A tryptophan near the end of an acidic tail was the most distinctive residue of the binding site on the target, a DUF4327 domain-containing protein from Cyanophyceae. A 92-residue minibinder was varied against this site. Every binding verdict here rests on computed assessment of predicted structures, and neither was measured.

Target sequence: MPTLQATHYAVEAIQEEARRLIQQGVLRRSAAIAHLQPFFPQREWQAIAQELELQDYCPSDPLCDLIGDCEEWGED

Starting binder: SLRELIEFMREFIRFLFRRFGISISDAQIEYIIDAVDVSRLRAKGYSEAQIFGRLYQEIRKVFARNGMKLSYEQFFPILKEFKAEYKRRLSQ

The predicted pose of the binder on its target:
Amino acid sequence: MPTLQATHYAVEAIQEEARRLIQQGVLRRSAAIAHLQPFFPQREWQAIAQELELQDYCPSDPLCDLIGDCEEWGED
Amino acid sequence: SLRELIEFMREFIRFLFRRFGISISDAQIEYIIDAVDVSRLRAKGYSEAQIFGRLYQEIRKVFARNGMKLSYEQFFPILKEFKAEYKRRLSQ
Repeated sequence: MPTLQATHYAVEAIQEEARRLIQQGVLRRSAAIAHLQPFFPQREWQAIAQELELQDYCPSDPLCDLIGDCEEWGED
Repeated sequence: SLRELIEFMREFIRFLFRRFGISISDAQIEYIIDAVDVSRLRAKGYSEAQIFGRLYQEIRKVFARNGMKLSYEQFFPILKEFKAEYKRRLSQ
């Protein structure tokens, strides 16, 4: 379901959606950033991908680079 | 406490940048911490793990400006190493 119609996505919004998908078990932290594509409106994906690349996130990079969630912080 | 968390973050940033041989000033360290905006994140109910995830994002930007790419897989083990070392110092 497309829920965003902005001509310009903030990286924070993309990161929050990725965190939700990982928390729900839909995507793994090791999956590539490109794997986000089905979860965003097709018409908007090129702008999203461009914004991520401006922030130095390559499509092949793992999602853990994008979200940076230190889930293992308290493991010690 | 917020003060203790921020001091931990300050020392960790020094440790991390030293590990990669990148010079960083105290002013740059404070800029990174300010950009994370720890007080705002805590007010929103973010855990320390989530706050350090945001710290990674801000540090990643600084590494990129120095022509270096910092992956989470590089960042997190160094954070764990520093956390263990920091705890040892406090227990002495």

In the starting model, that tryptophan, target W73, lay among binder F8, E48, F52, F76, L79 and K83. Binder helices 4 and 5 also covered the target stretch from C64 to C70, while binder R60 and K69 formed salt bridges with target D61. Each mutant was made from, and compared with, the best design so far, called the reference.

## Mutant 1: A49K

A49K was predicted to bind more loosely than the reference and was dropped. The alanine, on binder helix 4, had rested against target C70. With lysine the complex could not be modelled reliably, so poor accommodation of the longer side chain was only an inference.

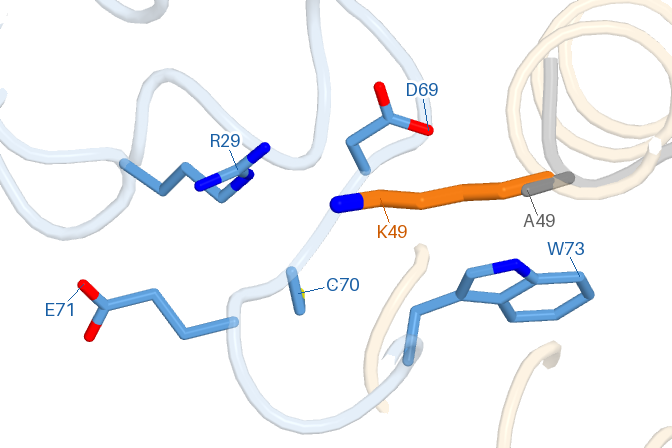
A49K is shown with target D69, C70, E71 and W73, the old side chain in gray, the new in orange and target residues in blue. Only one of the repeated predictions is pictured each time, with dashes for its possible hydrogen bonds; only those that persist from model to model count as bonds in the text.

## Mutant 2: A49K and F76Y

Carrying A49K and F76Y, the modelled complex appeared less stable than the reference. F76, on binder helix 5, had touched target C70, E72 and W73. No dependable structure emerged, and adding a hydroxyl to this ring did not rescue the lysine mutant.

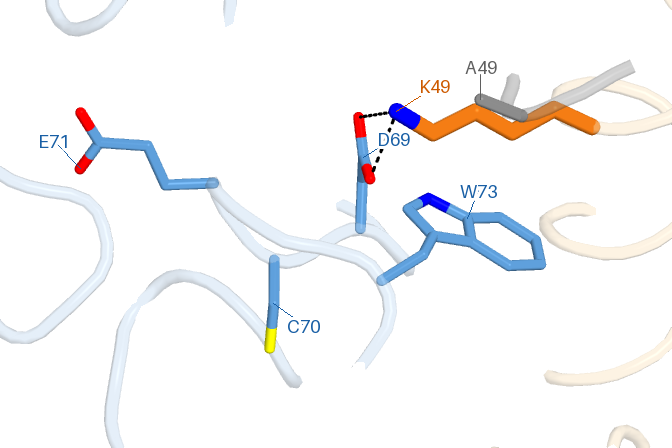
A49K is shown with target D69, C70, E71 and W73.

## Mutant 3: Q57L

Where Q57L was made, predicted affinity climbed sharply, and the mutant became the reference. The glutamine, on binder helix 4, had hydrogen-bonded to target Q15 and Y57 and to the backbone of D65 and L66. Leucine gave up these bonds to lie against target I67 and G68, and binder R60 lost its bond to the target Q55 backbone. The spot apparently suited a nonpolar group better, perhaps because an amide's hydrogen bonds must first repay the cost of shedding water.

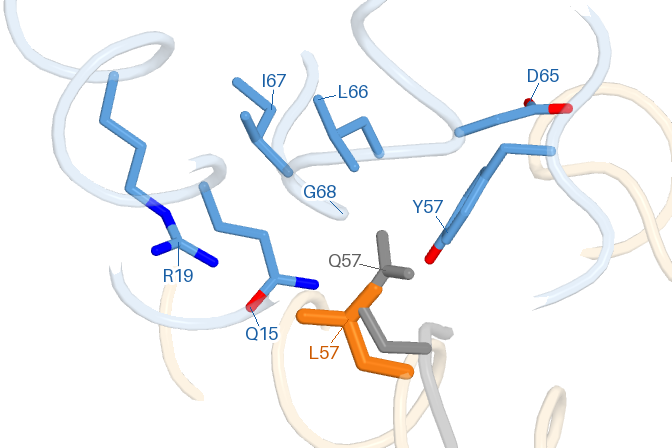
Q57L is shown with target Q15, Y57 and D65 through G68.

## Mutant 4: Y72F

Y72F was indistinguishable from the reference in predicted binding and was not kept. On binder helix 5, phenylalanine retained the tyrosine's contacts with target C64, D65, G68 and C70 and its main-chain hydrogen bond to D65, and also reached W73. The hydroxyl seemed dispensable.

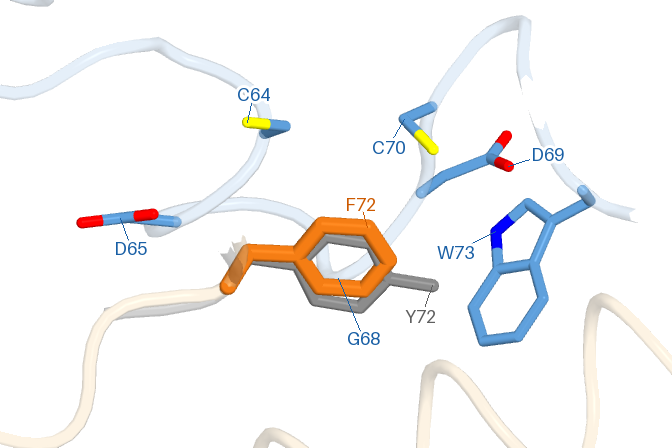
Y72F is shown with target C64, D65, G68, C70 and W73.

## Mutant 5: R60S and F76W

With R60S and F76W, the complex was computed to be far less stable. Binder R60, on helix 4, had lain against target Y57 and bonded to the D56 backbone, while binder F76 touched target E72. The new contacts could not be established, and either the shortened side chain or the enlarged ring could have been responsible.

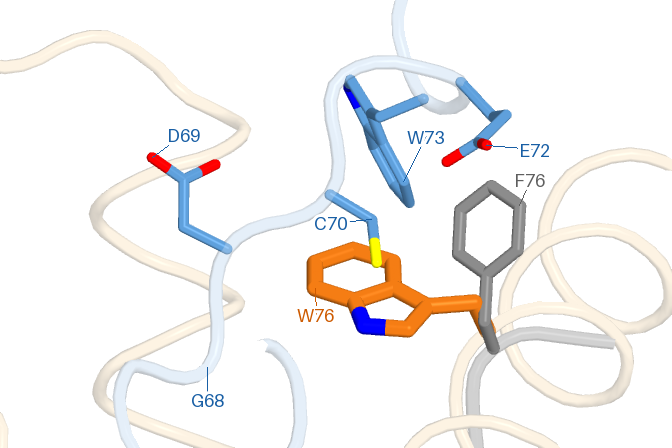
F76W is overlaid on the earlier design's pose, with target C70, E72 and W73.

## Mutant 6: R60I and L79G

Where R60I and L79G were made, expected affinity fell steeply, and no trustworthy arrangement was found. An isoleucine side chain cannot reproduce arginine's hydrogen bond to the target D56 backbone. Glycine removed the helix 5 side chain that had touched target W73, and it also tends to loosen helices. These effects could not be separated.

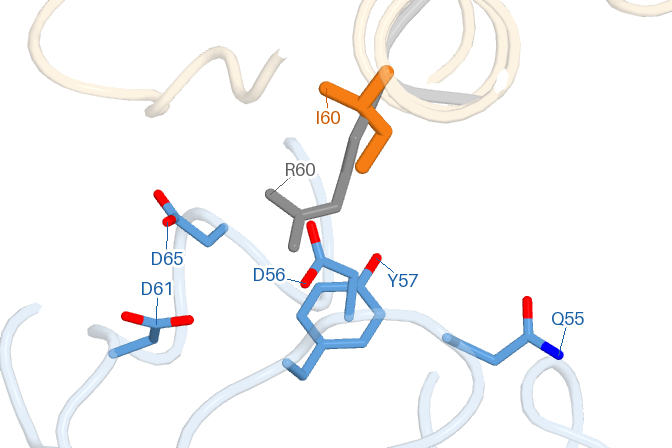
R60I is overlaid on the earlier design's pose, with target Q55, D56, Y57 and D61.

## Mutant 7: F76M

F76M was predicted to bind about as tightly as the reference, so phenylalanine stayed. Methionine exchanged the ring's contact with target E72 for C70 and W73. Elsewhere, binder R54 gained a salt bridge to target D69, and binder Y56 lost contact with target G68. A flexible nonpolar chain seemed an adequate stand-in for the ring.

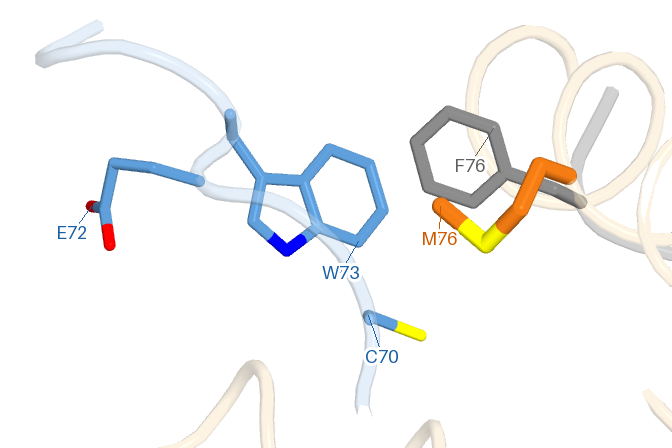
F76M is shown with target C70, E72 and W73.

## Mutant 8: S71E

Carrying S71E, the modelled complex appeared much less stable. The serine, in the binder loop before helix 5, had only grazed target D65. Glutamate may have brought a repelling negative charge near that aspartate, although no reliable structure was available to confirm this.

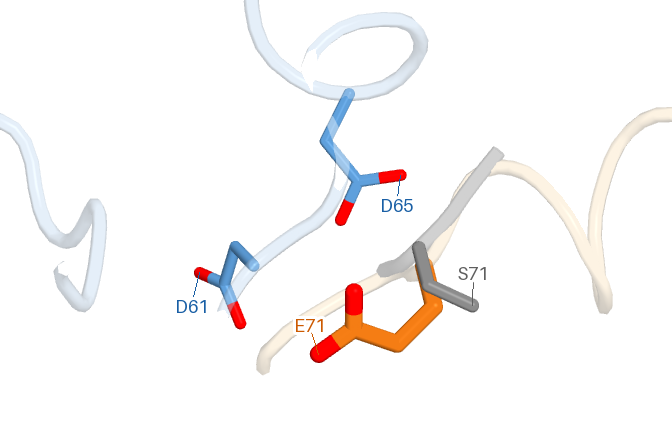
S71E is overlaid on the earlier design's pose, with target D61 and D65.

## Mutant 9: L57F and R60W

With L57F and R60W, predicted affinity dropped heavily. Binder L57 had fitted against target I67 and G68, and binder R60 against target D56 and Y57. Bulky rings on this face of helix 4 may have crowded the target, but their placement was uncertain and neither could be blamed alone.

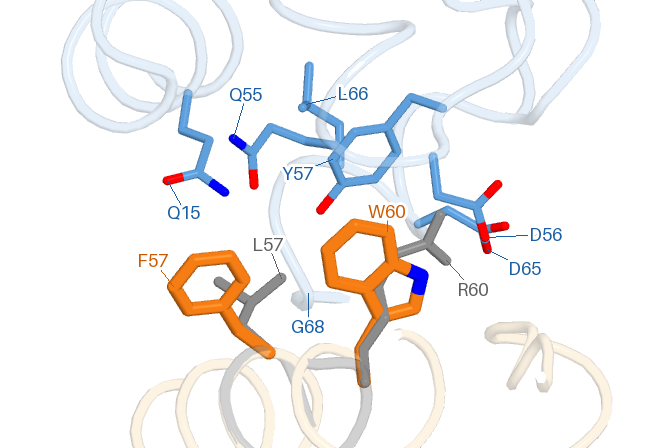
L57F and R60W are overlaid on the earlier design's pose, with target D56, Y57, L66 and G68.

## Mutant 10: A64R

A64R was predicted to bind more tightly and became the reference. The alanine, on binder helix 4, had made no lasting contact. Arginine reached target Q55 and D56, hydrogen-bonding to Q55 and to the L54 backbone. Binder R60 also regained its bond to the target Q55 backbone, and binder K69 gained one to that of target D56. A long, positive donor plausibly suited the carbonyl groups exposed where this target helix ended.

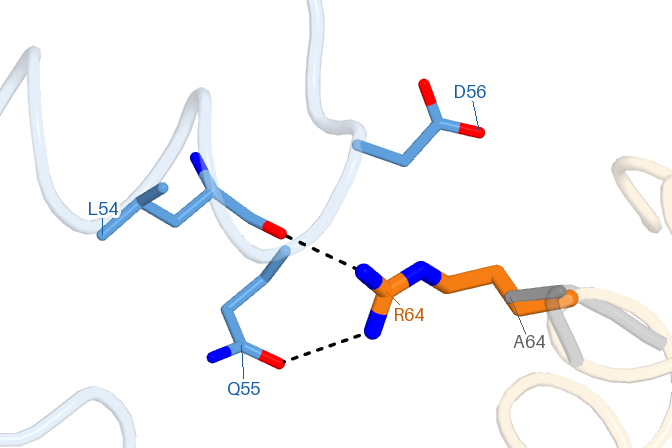
A64R is shown with target L54, Q55 and D56.

## Mutant 11: R64K

Carrying R64K, the modelled complex appeared as stable as the reference, and arginine was retained. Lysine kept the bond to the target L54 backbone and the contact with D56 but not those with Q55, while binder A49 lost touch with target C70. Length and positive charge seemed to matter more than the particular basic group.

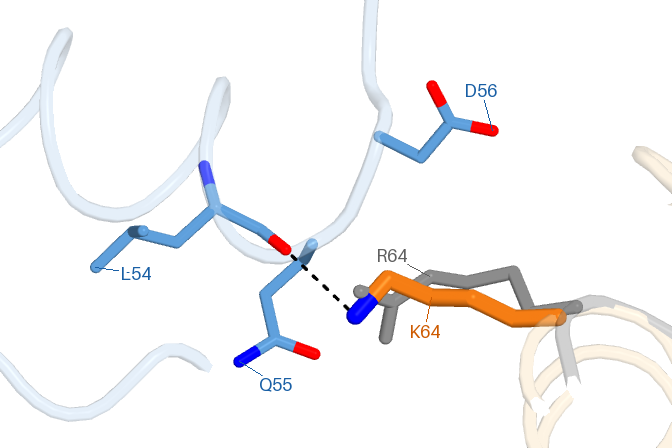
R64K is shown with target L54, Q55 and D56.

## Mutant 12: Y72W

Where Y72W was made, predicted affinity was preserved, and the reference stood. In this background the tyrosine had hydrogen-bonded to the backbone of target D69 and C70. Tryptophan lacked those bonds but lay against target C64, G68 and D69 and kept the main-chain bond to D65, again suggesting that the hydroxyl added little.

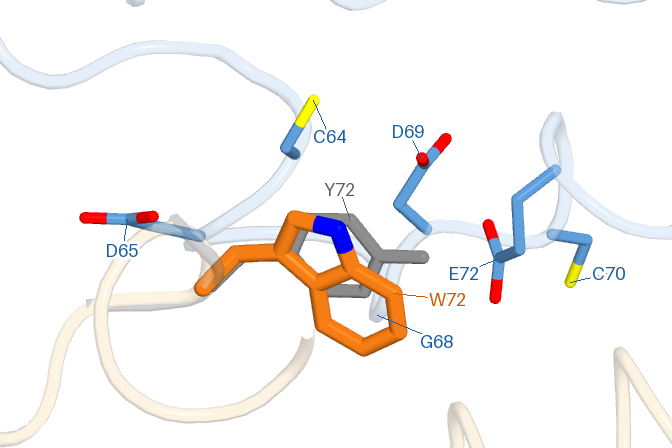
Y72W is shown with target C64, D65, G68, D69 and C70.

## Mutant 13: Y72M

Y72M was computed to bind more tightly and was carried forward. Methionine also gave up the tyrosine's bonds to the target D69 and C70 backbone, but it touched C64, G68, D69 and C70 and kept the main-chain bond to D65. Binder A49 lost its contact with target C70. A pliable nonpolar chain may have followed this surface better than a rigid ring.

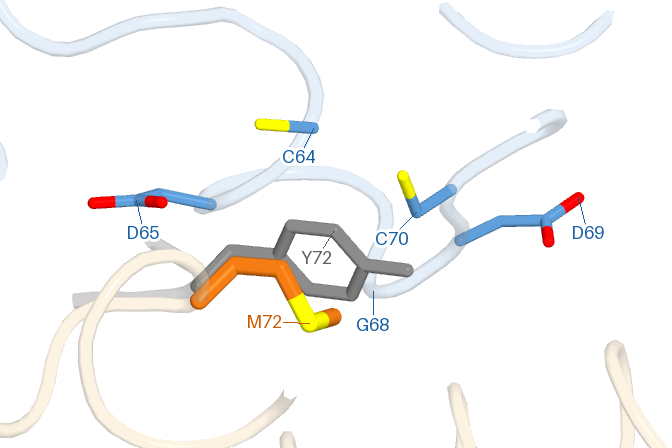
Y72M is shown with target C64, D65, G68, D69 and C70.

## Mutant 14: A49K and L57Q

With A49K and L57Q, the predicted complex appeared far less stable. Lysine touched target W73, as alanine had in the reference, and binder M72 and F75 gained contacts with it. Glutamine traded leucine's packing against target I67 and G68 for hydrogen bonds to R19 and the L66 and I67 backbone. Earlier single substitutions had favored both alanine and leucine, so both changes probably contributed.

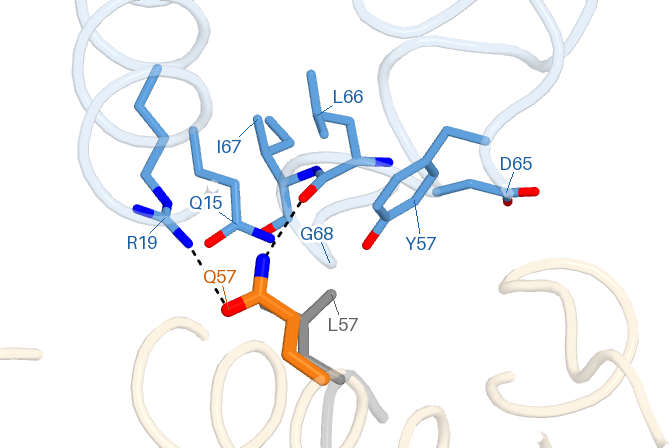
L57Q is shown with target R19, L66, I67 and G68.

## Mutant 15: A49F and K80N

Where A49F and K80N were made, expected affinity slipped. Phenylalanine touched target C70 as well as W73, but binder F52 and L79 lost their hold on W73. Binder position 80, on helix 5, made no persistent contact in either form. The new ring may have disturbed the tryptophan's seat, though an effect of K80N could not be excluded.

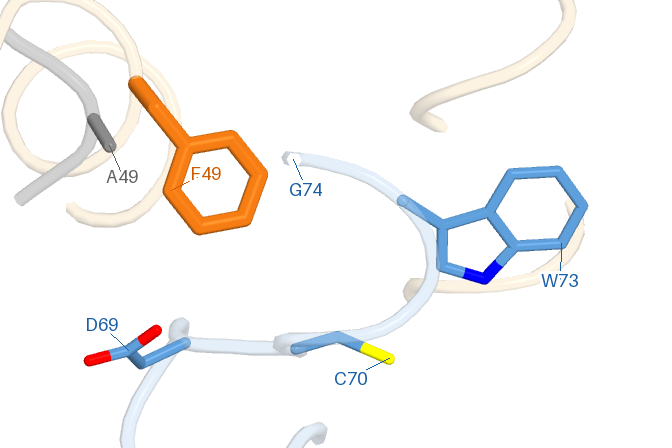
A49F is shown with target D69, C70, W73 and G74.

## Mutant 16: M72S

M72S was predicted to bind more loosely than the reference. Serine kept the main-chain bond to target D65 and added a side-chain bond to it, but lost methionine's contacts with target C64, G68, D69 and C70. The extra hydrogen bond apparently did not make up for the surface left uncovered.

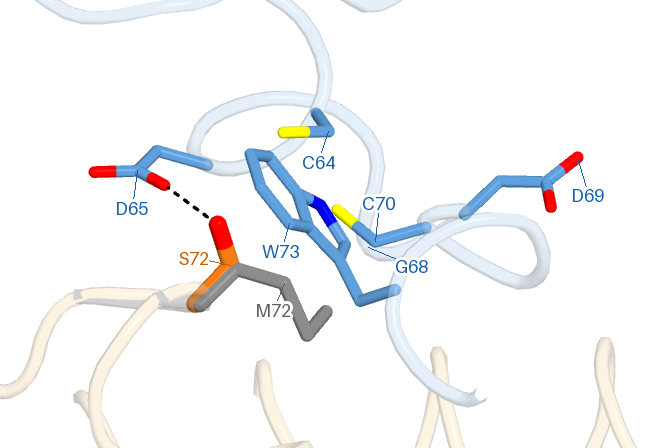
M72S is shown with target C64, D65, G68, D69 and C70.

## Mutant 17: A49E and R60E

Carrying A49E and R60E, the complex was computed to be far less stable and had no well-defined geometry. Binder A49 had touched target W73, while binder R60 had bonded to the target Q55 and D56 backbone and lain against Y57. Glutamate cannot donate such bonds, and either new carboxylate may have been repelled by the acidic site.

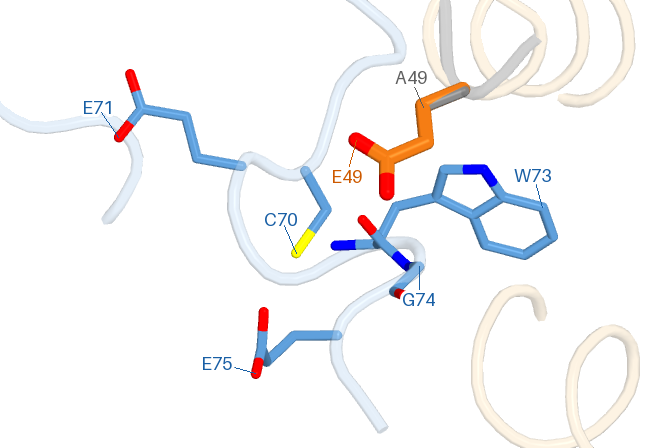
A49E is overlaid on the earlier design's pose, with target C70, E71, W73 and E75.

## Mutant 18: Q50E and F52M

Where Q50E and F52M were made, predicted affinity climbed, and both helix 4 substitutions were kept. Methionine lay against target W73 as phenylalanine had, and binder position 50 had no regular partner on the target before or after. Binder A49 shifted from target W73 to E72, and binder F76 gained contact with target E71. These small rearrangements did not clearly explain the gain or assign it to either substitution.

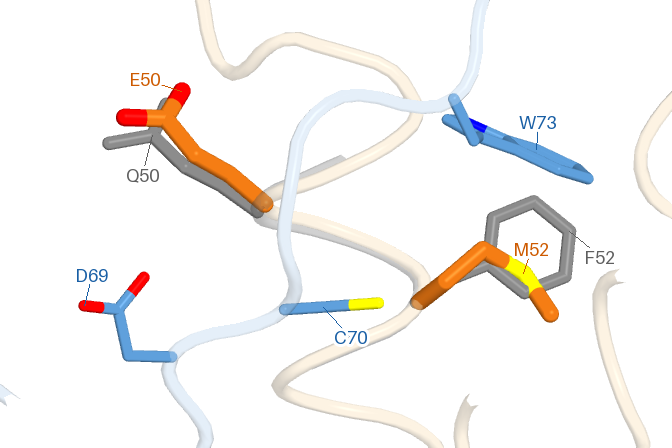
F52M and Q50E are shown with target D69, C70 and W73.

## What the predictions favored

The best design carried Q50E, F52M, Q57L, A64R and Y72M. It was predicted to bind far better than the starting binder, and its interface was modelled with confidence.

Final binder: SLRELIEFMREFIRFLFRRFGISISDAQIEYIIDAVDVSRLRAKGYSEAEIMGRLYLEIRKVFRRNGMKLSMEQFFPILKEFKAEYKRRLSQ

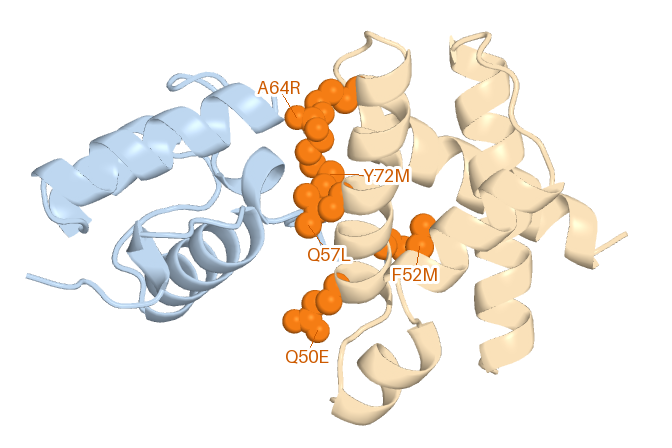
The whole final complex is shown with the target in pale blue, the binder in pale orange and side chains that differ from the start as orange spheres.

The predictions favored nonpolar, nonaromatic side chains over the target stretch from C64 to C70. Leucine at binder position 57 gave the largest gain, despite replacing a well-bonded glutamine. At binder position 72, methionine did best, aromatic rings were serviceable and serine fell short of methionine.

Toward target L54 through D61, the models favored long, basic hydrogen-bond donors: arginine or lysine at binder position 64, alongside binder R60 and K69. Every mutant lacking R60 fared far worse, although each also carried a second substitution. Target W73 remained surrounded by binder F8, E48, M52, F76, L79 and K83, a largely nonpolar seat in which methionine could also serve at position 76.

The predictions argued against acidic residues facing the target's own, most directly at binder position 71, whereas glutamate was accommodated at position 50, out of contact. They also favored keeping binder position 49 small, though only lysine was tested there alone. Overall, they favored a binder that covered the central stretch with close nonpolar packing, enclosed the tryptophan and offered positive donors to the acidic edge.